# Substitutions in a minibinder against a Bacteroidota adhesin domain-containing protein

The starting design was a helical minibinder of 91 residues, set against an adhesin domain-containing protein from Bacteroidota. All structures and outcomes here were computed rather than measured.

Target sequence: MKKYFFLLLVVALSLTVNAQNKSETEPYLTKSFAGESLSKVTAETSGGNITVTGVDPSQSKVEVFVSQNNNRKTLTDEELQSKINEDYDLDVSVKNHELTVTAKSKRRITDWKKALSFSFKIYIPKNAAADLTTSGGNISLANLSGNKGFTTSGGNLNLEALEGKTKGATSGGNINLSNSKDDMDVSTSGGNIRAEKSSGNISIVTSGGSINMEDLNGKIKATTSGGNVKGKTIAGELNASTSGGNVSLHNLTCALKAATSGGNIDVSVKNLGSYLSLYNSAGKVNLEIPKSIGIDLKLSAMKISTGTLENFNGTNSNEEIKGTVNGGGIPVTVEAGSGKIDIVFN

Starting design: MSEEKEKVLEKFREEFIEEVRKVAKKQKEEGRPGEFTYEEFGALHAAFNRKANEYINNYGEYAEDIEKIMEIFSDIEIFREKVEEIAEKLQ

Modelled complex:
Amino acid sequence: MKKYFFLLLVVALSLTVNAQNKSETEPYLTKSFAGESLSKVTAETSGGNITVTGVDPSQSKVEVFVSQNNNRKTLTDEELQSKINEDYDLDVSVKNHELTVTAKSKRRITDWKKALSFSFKIYIPKNAAADLTTSGGNISLANLSGNKGFTTSGGNLNLEALEGKTKGATSGGNINLSNSKDDMDVSTSGGNIRAEKSSGNISIVTSGGSINMEDLNGKIKATTSGGNVKGKTIAGELNASTSGGNVSLHNLTCALKAATSGGNIDVSVKNLGSYLSLYNSAGKVNLEIPKSIGIDLKLSAMKISTGTLENFNGTNSNEEIKGTVNGGGIPVTVEAGSGKIDIVFN
Amino acid sequence: MSEEKEKVLEKFREEFIEEVRKVAKKQKEEGRPGEFTYEEFGALHAAFNRKANEYINNYGEYAEDIEKIMEIFSDIEIFREKVEEIAEKLQ
């Protein structure tokens, strides 16, 4: 036990040091596109990272970095150059206002450790579109307003200061989204998603990870299967769901639909939106909403605790409450199945 | 506390090793033993993160070390090296 834990820690520390050394390599190629009228970039690599930053057109350029994949023998500059020339097609060119940045193998590589990794740092006009693919590396985008599509299998998505349409996916990595607006559709299968300080139509989906949201405004859909959904300071309209995890949402000024099957729901509302709907199969639902508001209340559970209901007209039992509070208005529906509901009016 | 954390970590490790074993078996059946694709590393990274989150949700503070490992393995190059180390031991 102790031996395995220590071994994991030592290995991770050693690898961290090696990773720092890799990130300081000089560019293999730098190519300026200053003053070019660039409307789109298409970039593709397999093992390396892709970074795209919106800049003034006078600063447009591409930097290409090349590294060996965990090879015990360090190649000389001459050997590296020969390997690049013989085994790869590296294309950094502009045609019809479209920038192409690709590294493609000329031959089938049977051992990925013998392959080279090509990473790209790309600087283009803010309004240019981007179509980006890596299989193994991270994708990082900053300060872009054109249409953006991007995919990796194992790496993280790091997204900042984006406008316009954003659509991205990873399989294994985490997604970090900040300071962005308009249409955002991002997904991972295994990783966690963090979204903050963003507005617009936001769709964030993972299967295995947790979702953390803070300071969002707009129409938001957050879905996981295995992880928790956590949110703070959200306005507009939120649809949040998980199957196995908890839903924890606070300081809300939104219409809300939230659901889980196996976890708990803990919700506090600062200002009710046009509806509130909570569904849980078996867990506990804790709901805090403002008092002195007209609502159409519908509660169903194994046990319901509400305290005193203000100006209530309807039916009230331990397992079902249905009626109006303060003359009715906003529909508030909570179904906890075989679980419990605890609602507090503050 | 320490004994329970070690049991949780060992169980998590064994379950992840089984995921690597499944990939290694498929590689052998396809005539490419030990030859990982980037897509296979991505799928294993997804499986690792799903399992890690399951343990964090179910075991709370007893899964603290799993949470730390998940942060380290967010560097995909580190993760790939560990997967290959595991696969070598399974051969």

The binder's second helix lay across a target surface rich in glycine and serine, where small side chains leave the backbone accessible. Binder residues His45, Asn49, Asn53 and Asn57 all hydrogen bonded to that backbone. At one end of the interface, the binder's Tyr38, Phe41, Arg80 and Glu84 gathered around target Trp112.

Each variant was made from the running best, initially the starting design, and compared with it. Residues belong to the binder unless marked as the target's.

## Phe41 to Ile

With Ile in place of Phe41, the complex was predicted to be far less stable. Phe41, on the second helix, had packed against target Trp112, whereas the variant could not be placed on the target with confidence. A shorter, branched side chain probably could not replace the broad contact between two aromatic rings.

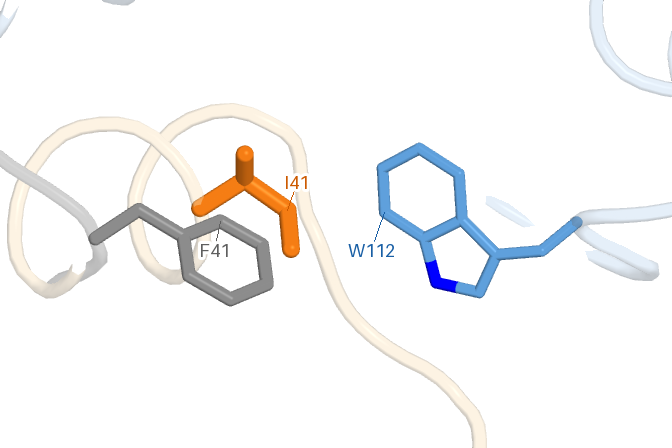
Phe41 to Ile beside target Trp112, with the old side chain gray, the new one orange and the target blue. Each close-up shows one of several predicted models, with close polar atoms joined by dashes; some don't hold up in repeat predictions, and the text doesn't count them.

## His45 to Tyr, Glu77 to Arg and Glu84 to Leu

Introducing these three substitutions lowered the predicted affinity. Tyr45 traded histidine's hydrogen bonds to the backbone of target Gly154 and Gly172 for one to target Asn156. On the fourth helix, Arg77 gained a salt bridge to target Glu24. Leu84 still touched target Trp112 and Lys113 but lost the hydrogen bond and salt bridge to them. The losses may have outweighed the gains, though no single substitution could be blamed.

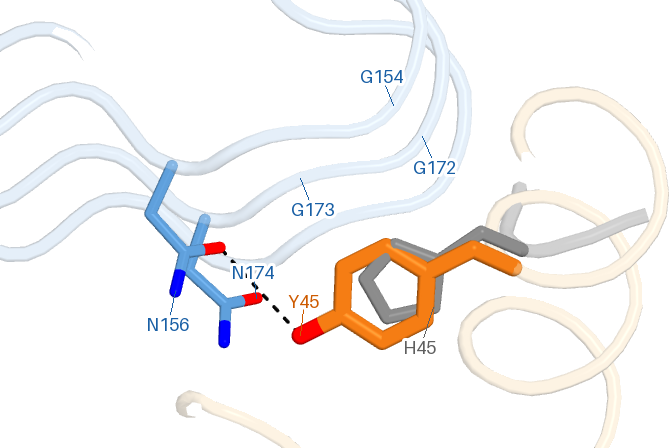
His45 to Tyr, with target Gly154, Asn156, Gly172 and Gly173.

## Arg50 to Glu, Glu77 to Leu and Glu84 to Gln

The modelled effect of this combination on binding was detrimental. Glu50, on the second helix, rested against target Gly208 as arginine had, and Leu77 only grazed target Val17. Gln84 stayed against target Lys113 but lost the salt bridge and its contacts with target Trp112, while Ile76 left target Gly154. Removing the charge at position 84 was one plausible cause among several.

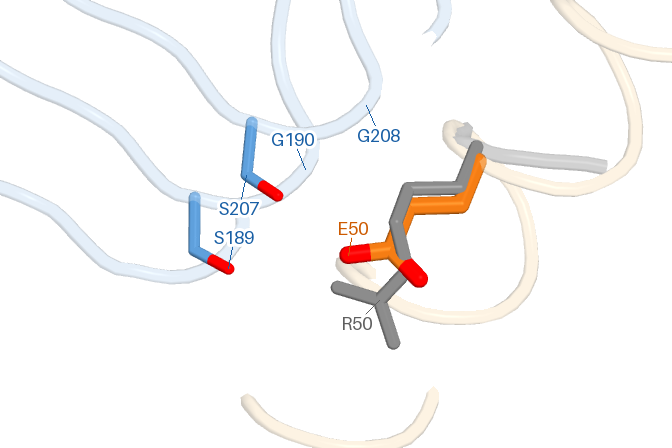
Arg50 to Glu, with target Ser189, Gly190, Ser207 and Gly208.

## His45 to Leu

The computed verdict on His45 to Leu was beneficial. Leucine gave up both hydrogen bonds to the target backbone but remained against target Gly172. Elsewhere, Glu35 gained contact with target Thr110, and Lys82 with target Leu8. Burying a polar group means stripping away its water, so a nonpolar side chain may have covered this flat glycine patch at lower cost. This variant became the running best.

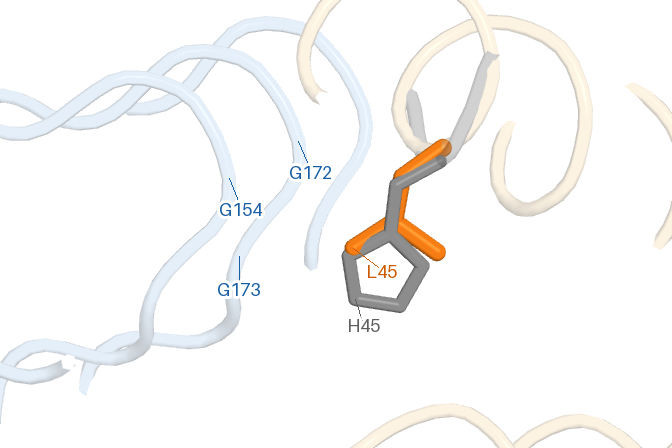
His45 to Leu, with target Gly154, Gly172 and Gly173.

## Arg80 to Lys

The Arg80 to Lys variant was expected to bind less avidly than the running best. From the fourth helix, lysine still reached target Trp112, but the hydrogen bond to the backbone of target Gly136 disappeared, as did the contact between Glu35 and target Thr110. With the charge unchanged, arginine's longer reach and multiple hydrogen bond donors were probably what mattered.

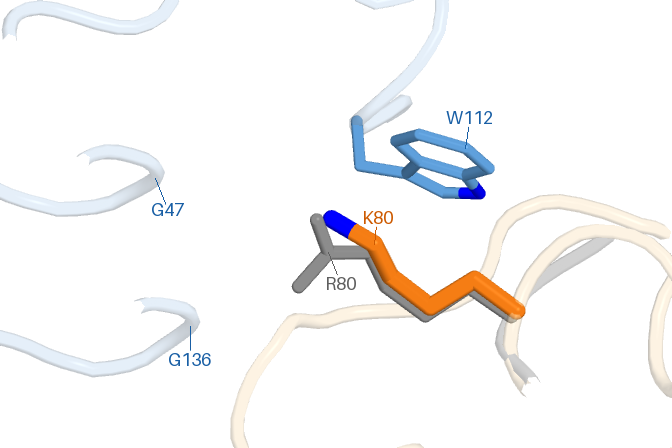
Arg80 to Lys, with target Gly47, Trp112 and Gly136.

## Glu84 to Asp

Once the binder acquired Asp at position 84, the modelled complex was more stable. In the running best, Glu84 had hydrogen bonded to target Trp112, but it sat near the like charge of target Asp111 and no longer made its original salt bridge. Aspartate, one carbon shorter, gave up the hydrogen bond, avoided that repulsion and paired with target Lys113.

Better placement of the charge likely explained the gain, even though Glu35 now approached target Asp111 and Thr37 took over its contact with target Thr110. Asp84 was carried forward with Leu45.

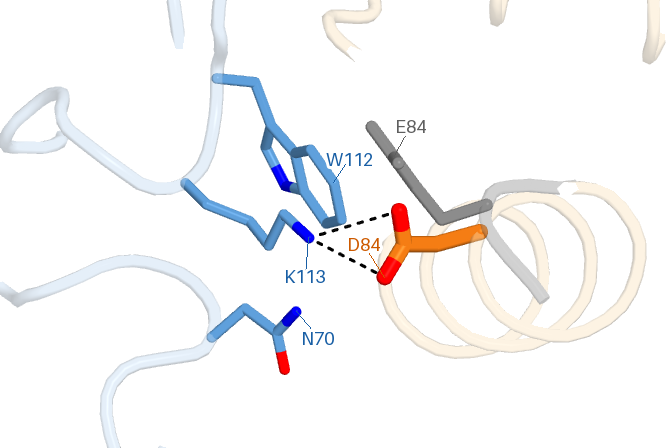
Glu84 to Asp, with target Asn70, Trp112 and Lys113.

## Glu81 to Gln

Introducing Gln for Glu81 left the predicted affinity about the same. Neither side chain made a lasting target contact from this fourth-helix position, so the charge appeared dispensable. The substitution was not kept.

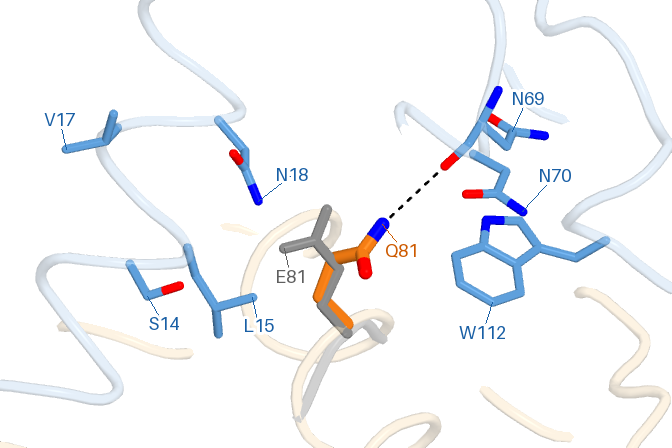
Glu81 to Gln, with target residues including Val17, Asn69 and Trp112.

## Lys89 to Glu

The computed effect of Lys89 to Glu was neutral. Near the end of the fourth helix, neither residue engaged the target steadily, which probably explained why even a charge reversal was tolerated. Lys89 stayed.

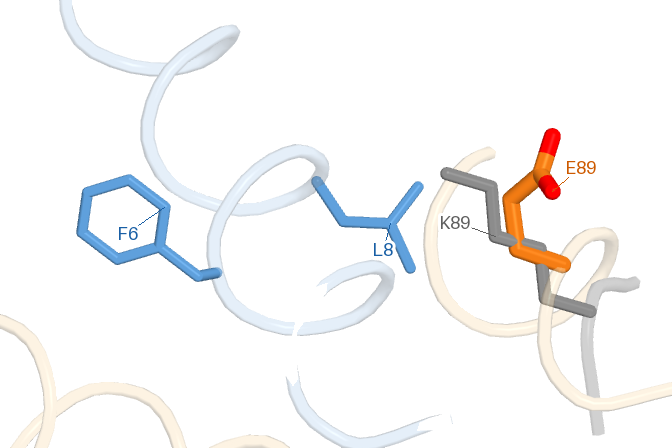
Lys89 to Glu, with target Phe6 and Leu8.

## Leu9 to Ile

Leu9 to Ile was inconsequential for predicted binding. It exchanged similar hydrophobic side chains on the first helix, with no persistent target contact before or after. The running best was unchanged.

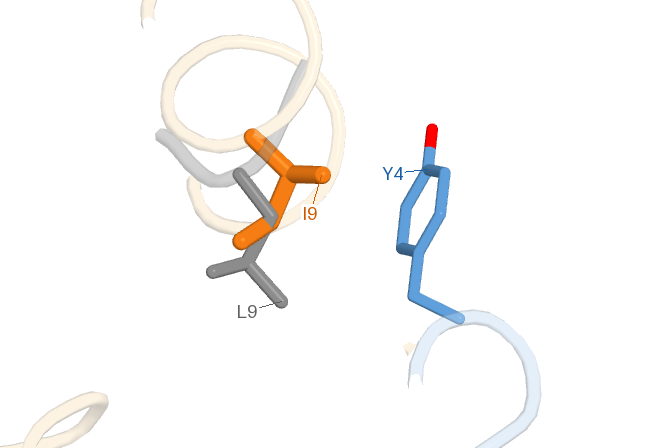
Leu9 to Ile, with target Tyr4.

## Asn49 to Ser, Phe73 to His and Glu88 to Asp

This variant was predicted to bind less tightly than the running best. Ser49 still touched target Gly190 but lost asparagine's contact with target Gly191 and its hydrogen bond to the backbone of target Gly172. Position 73, on the third helix, had no stable contact either way, and Asp88 lost only a glancing touch on target Lys113. Serine's shorter reach was the likeliest cause, although it was not tested alone.

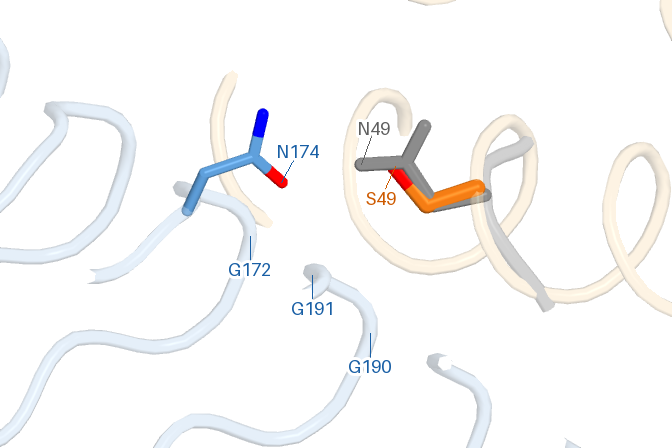
Asn49 to Ser, with target Gly172, Asn174, Gly190 and Gly191.

## Glu6 to Lys, Arg13 to His and Ile76 to Asp

With these three substitutions, the complex was expected to be less stable. The first helix gained contacts: Lys6 met target Phe5, and His13 lay against target Tyr4 and Leu8, hydrogen bonding to the former's backbone. On the fourth helix, however, Asp76 lost isoleucine's packing against target Gly154 and only brushed its target neighbors, including Asn138. A charge without a partner may have cost more than the new contacts returned, but the effects were not separated.

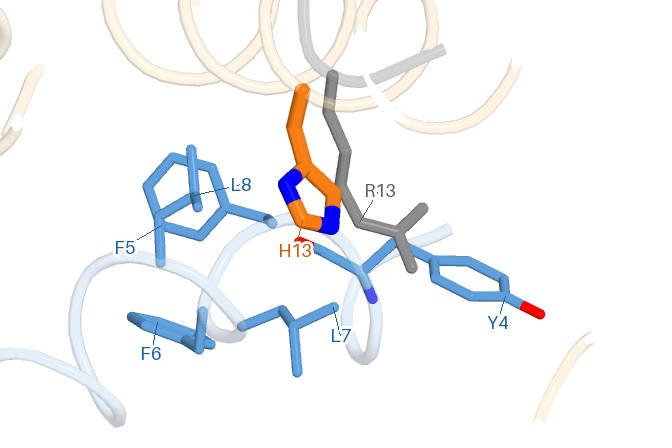
Arg13 to His, with target Tyr4 through Leu8.

## Phe41 to His

Introducing His for Phe41 sharply lowered the predicted affinity. Histidine still lay against target Trp112, while Asp84 exchanged its packing on that residue for a hydrogen bond. These modest changes did not explain so large a loss. Taken with the isoleucine result, it suggested that position 41 needed a side chain both aromatic and hydrophobic.

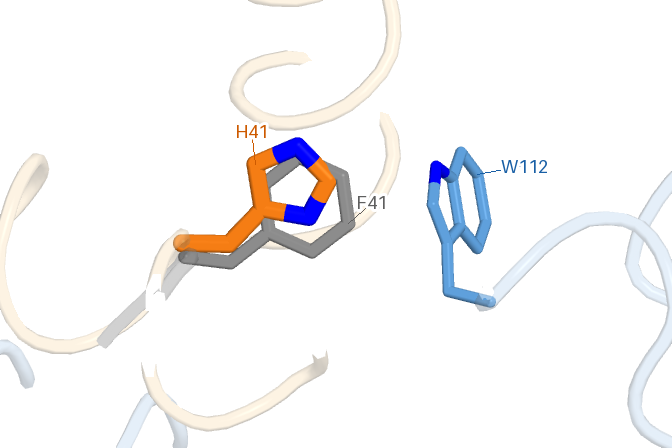
Phe41 to His, with target Trp112.

## Arg13 to Gln, Phe73 to Tyr and Ile76 to Pro

The predicted effect of this trio on binding was favorable. Gln13 and Tyr73, at positions with little or no earlier contact, both settled against target Leu8 and hydrogen bonded to the target backbone, at Phe5 and Leu8 respectively. Lys82 added a bond to the backbone of target Leu7. Pro76 rested on target Asn138, whereas isoleucine had rested on target Gly154.

A closer hold on the target's N-terminal segment may have helped, as may proline's rigidity, but the credit could not be divided. All three substitutions entered the running best.

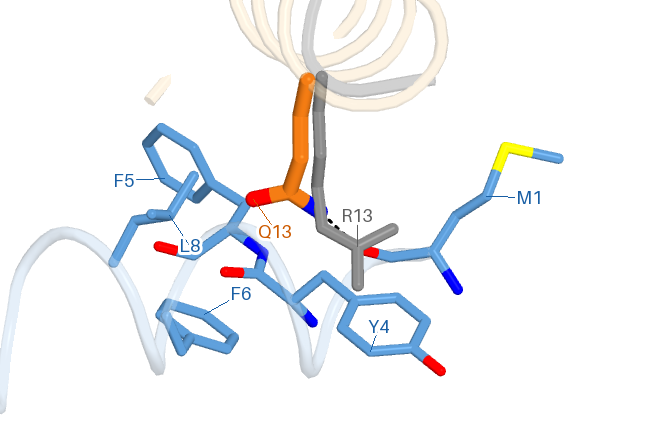
Arg13 to Gln, with target Tyr4, Phe5, Phe6 and Leu8.

## Tyr38 to Thr

The computed verdict on Tyr38 to Thr was strongly detrimental. From the second helix, tyrosine had spanned target Ser46, Gly47, Trp112, Ser135 and Gly136 and hydrogen bonded to target Asn69 and Ser117. Threonine kept only the contacts with target Trp112 and Ser135. The binder shifted, gaining some contacts elsewhere but losing the packing of Gln13 and Tyr73 on target Leu8. Threonine also carries a hydroxyl, but it was apparently too small to fill the site or reach the same partners.

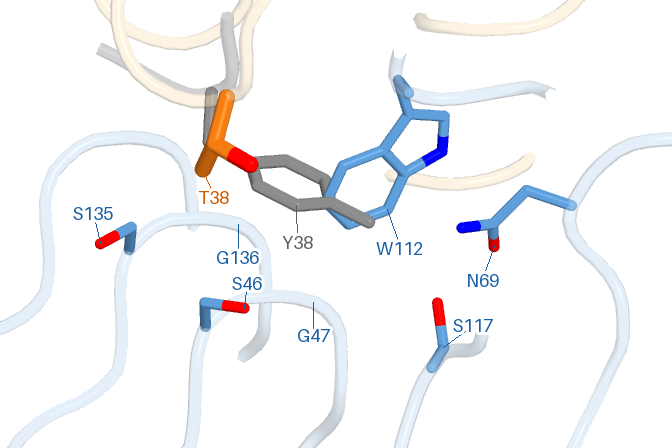
Tyr38 to Thr, with target Ser46, Gly47, Asn69, Trp112, Ser117, Ser135 and Gly136.

## Glu39 to Asp

The Glu39 to Asp variant was expected to bind about as well as the running best. Shortening this second-helix side chain moved its hydrogen bond from target Ser135 to target Ser153, seemingly an even trade. Glu39 was retained.

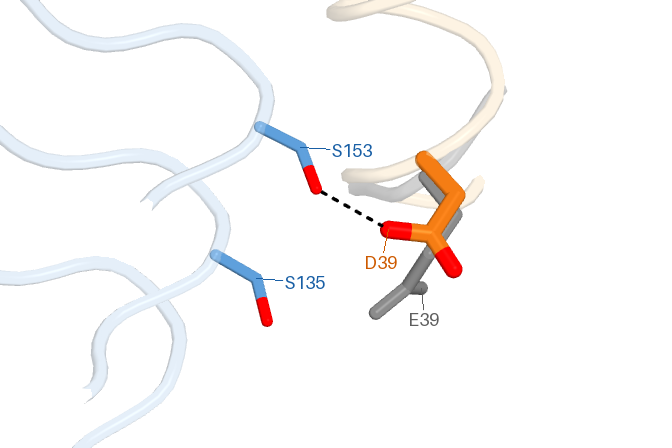
Glu39 to Asp, with target Ser135 and Ser153.

## Glu14 to Val

With Val replacing Glu14, the modelled complex was about as stable as before. This first-helix position lost a faint contact with target Tyr4, while Glu10 gained one with target Phe5. These peripheral changes appeared to matter little, and valine was not adopted.

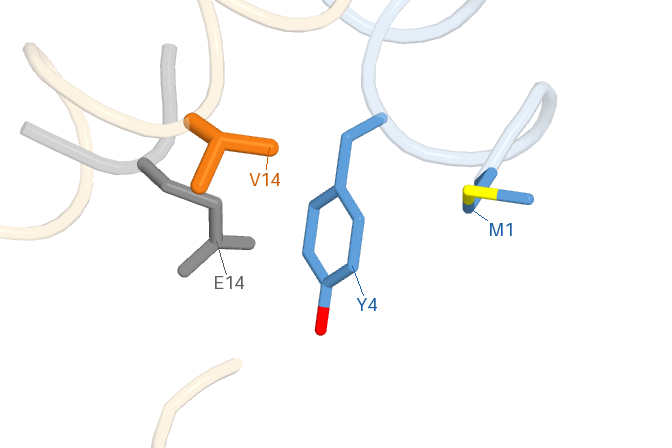
Glu14 to Val, with target Met1 and Tyr4.

## The final design and what the target wants

The best design overall carried Arg13 to Gln, His45 to Leu, Phe73 to Tyr, Ile76 to Pro and Glu84 to Asp. It was predicted to bind far better than the starting design, with a confidently modelled interface.

Final design: MSEEKEKVLEKFQEEFIEEVRKVAKKQKEEGRPGEFTYEEFGALLAAFNRKANEYINNYGEYAEDIEKIMEIYSDPEIFREKVDEIAEKLQ

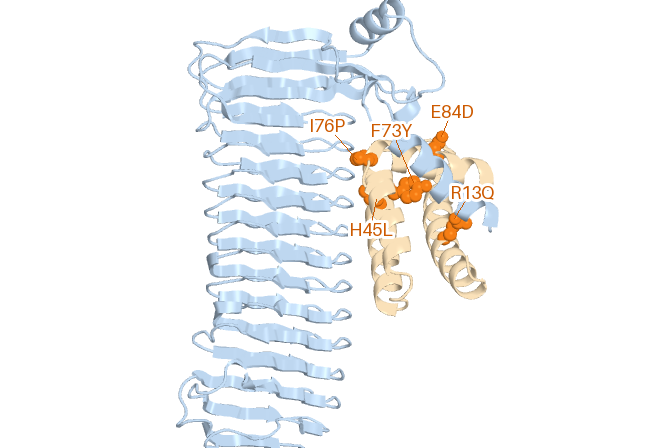
The final complex, with the target pale blue, the binder pale orange and the side chains that differ from the start as orange spheres.

Above all, the predictions favored preserving the cluster around target Trp112. That meant tyrosine at binder position 38 for broad packing and hydrogen bonds, phenylalanine at 41 for a nonpolar ring, and arginine at 80 to reach the target backbone. At 84 they preferred a short acid, which paired with target Lys113 while staying clear of target Asp111.

Along the glycine-rich surface, they favored leucine over histidine at 45. Asn49, Asn53 and Asn57 supplied hydrogen bonds to the target backbone, though the first was changed only in combination and the others never. Gln13, Tyr73 and Pro76 were favored as a set, while the substitutions tried at 9, 14, 39, 81 and 89 made little difference.

The predictions argued most strongly against shrinking Tyr38 or replacing Phe41 with an aliphatic or polar side chain, and plainly against lysine at 80. More tentatively, since these changes came only in groups, they discouraged an uncharged residue at 84, a shorter one at 49 and an acid at 76.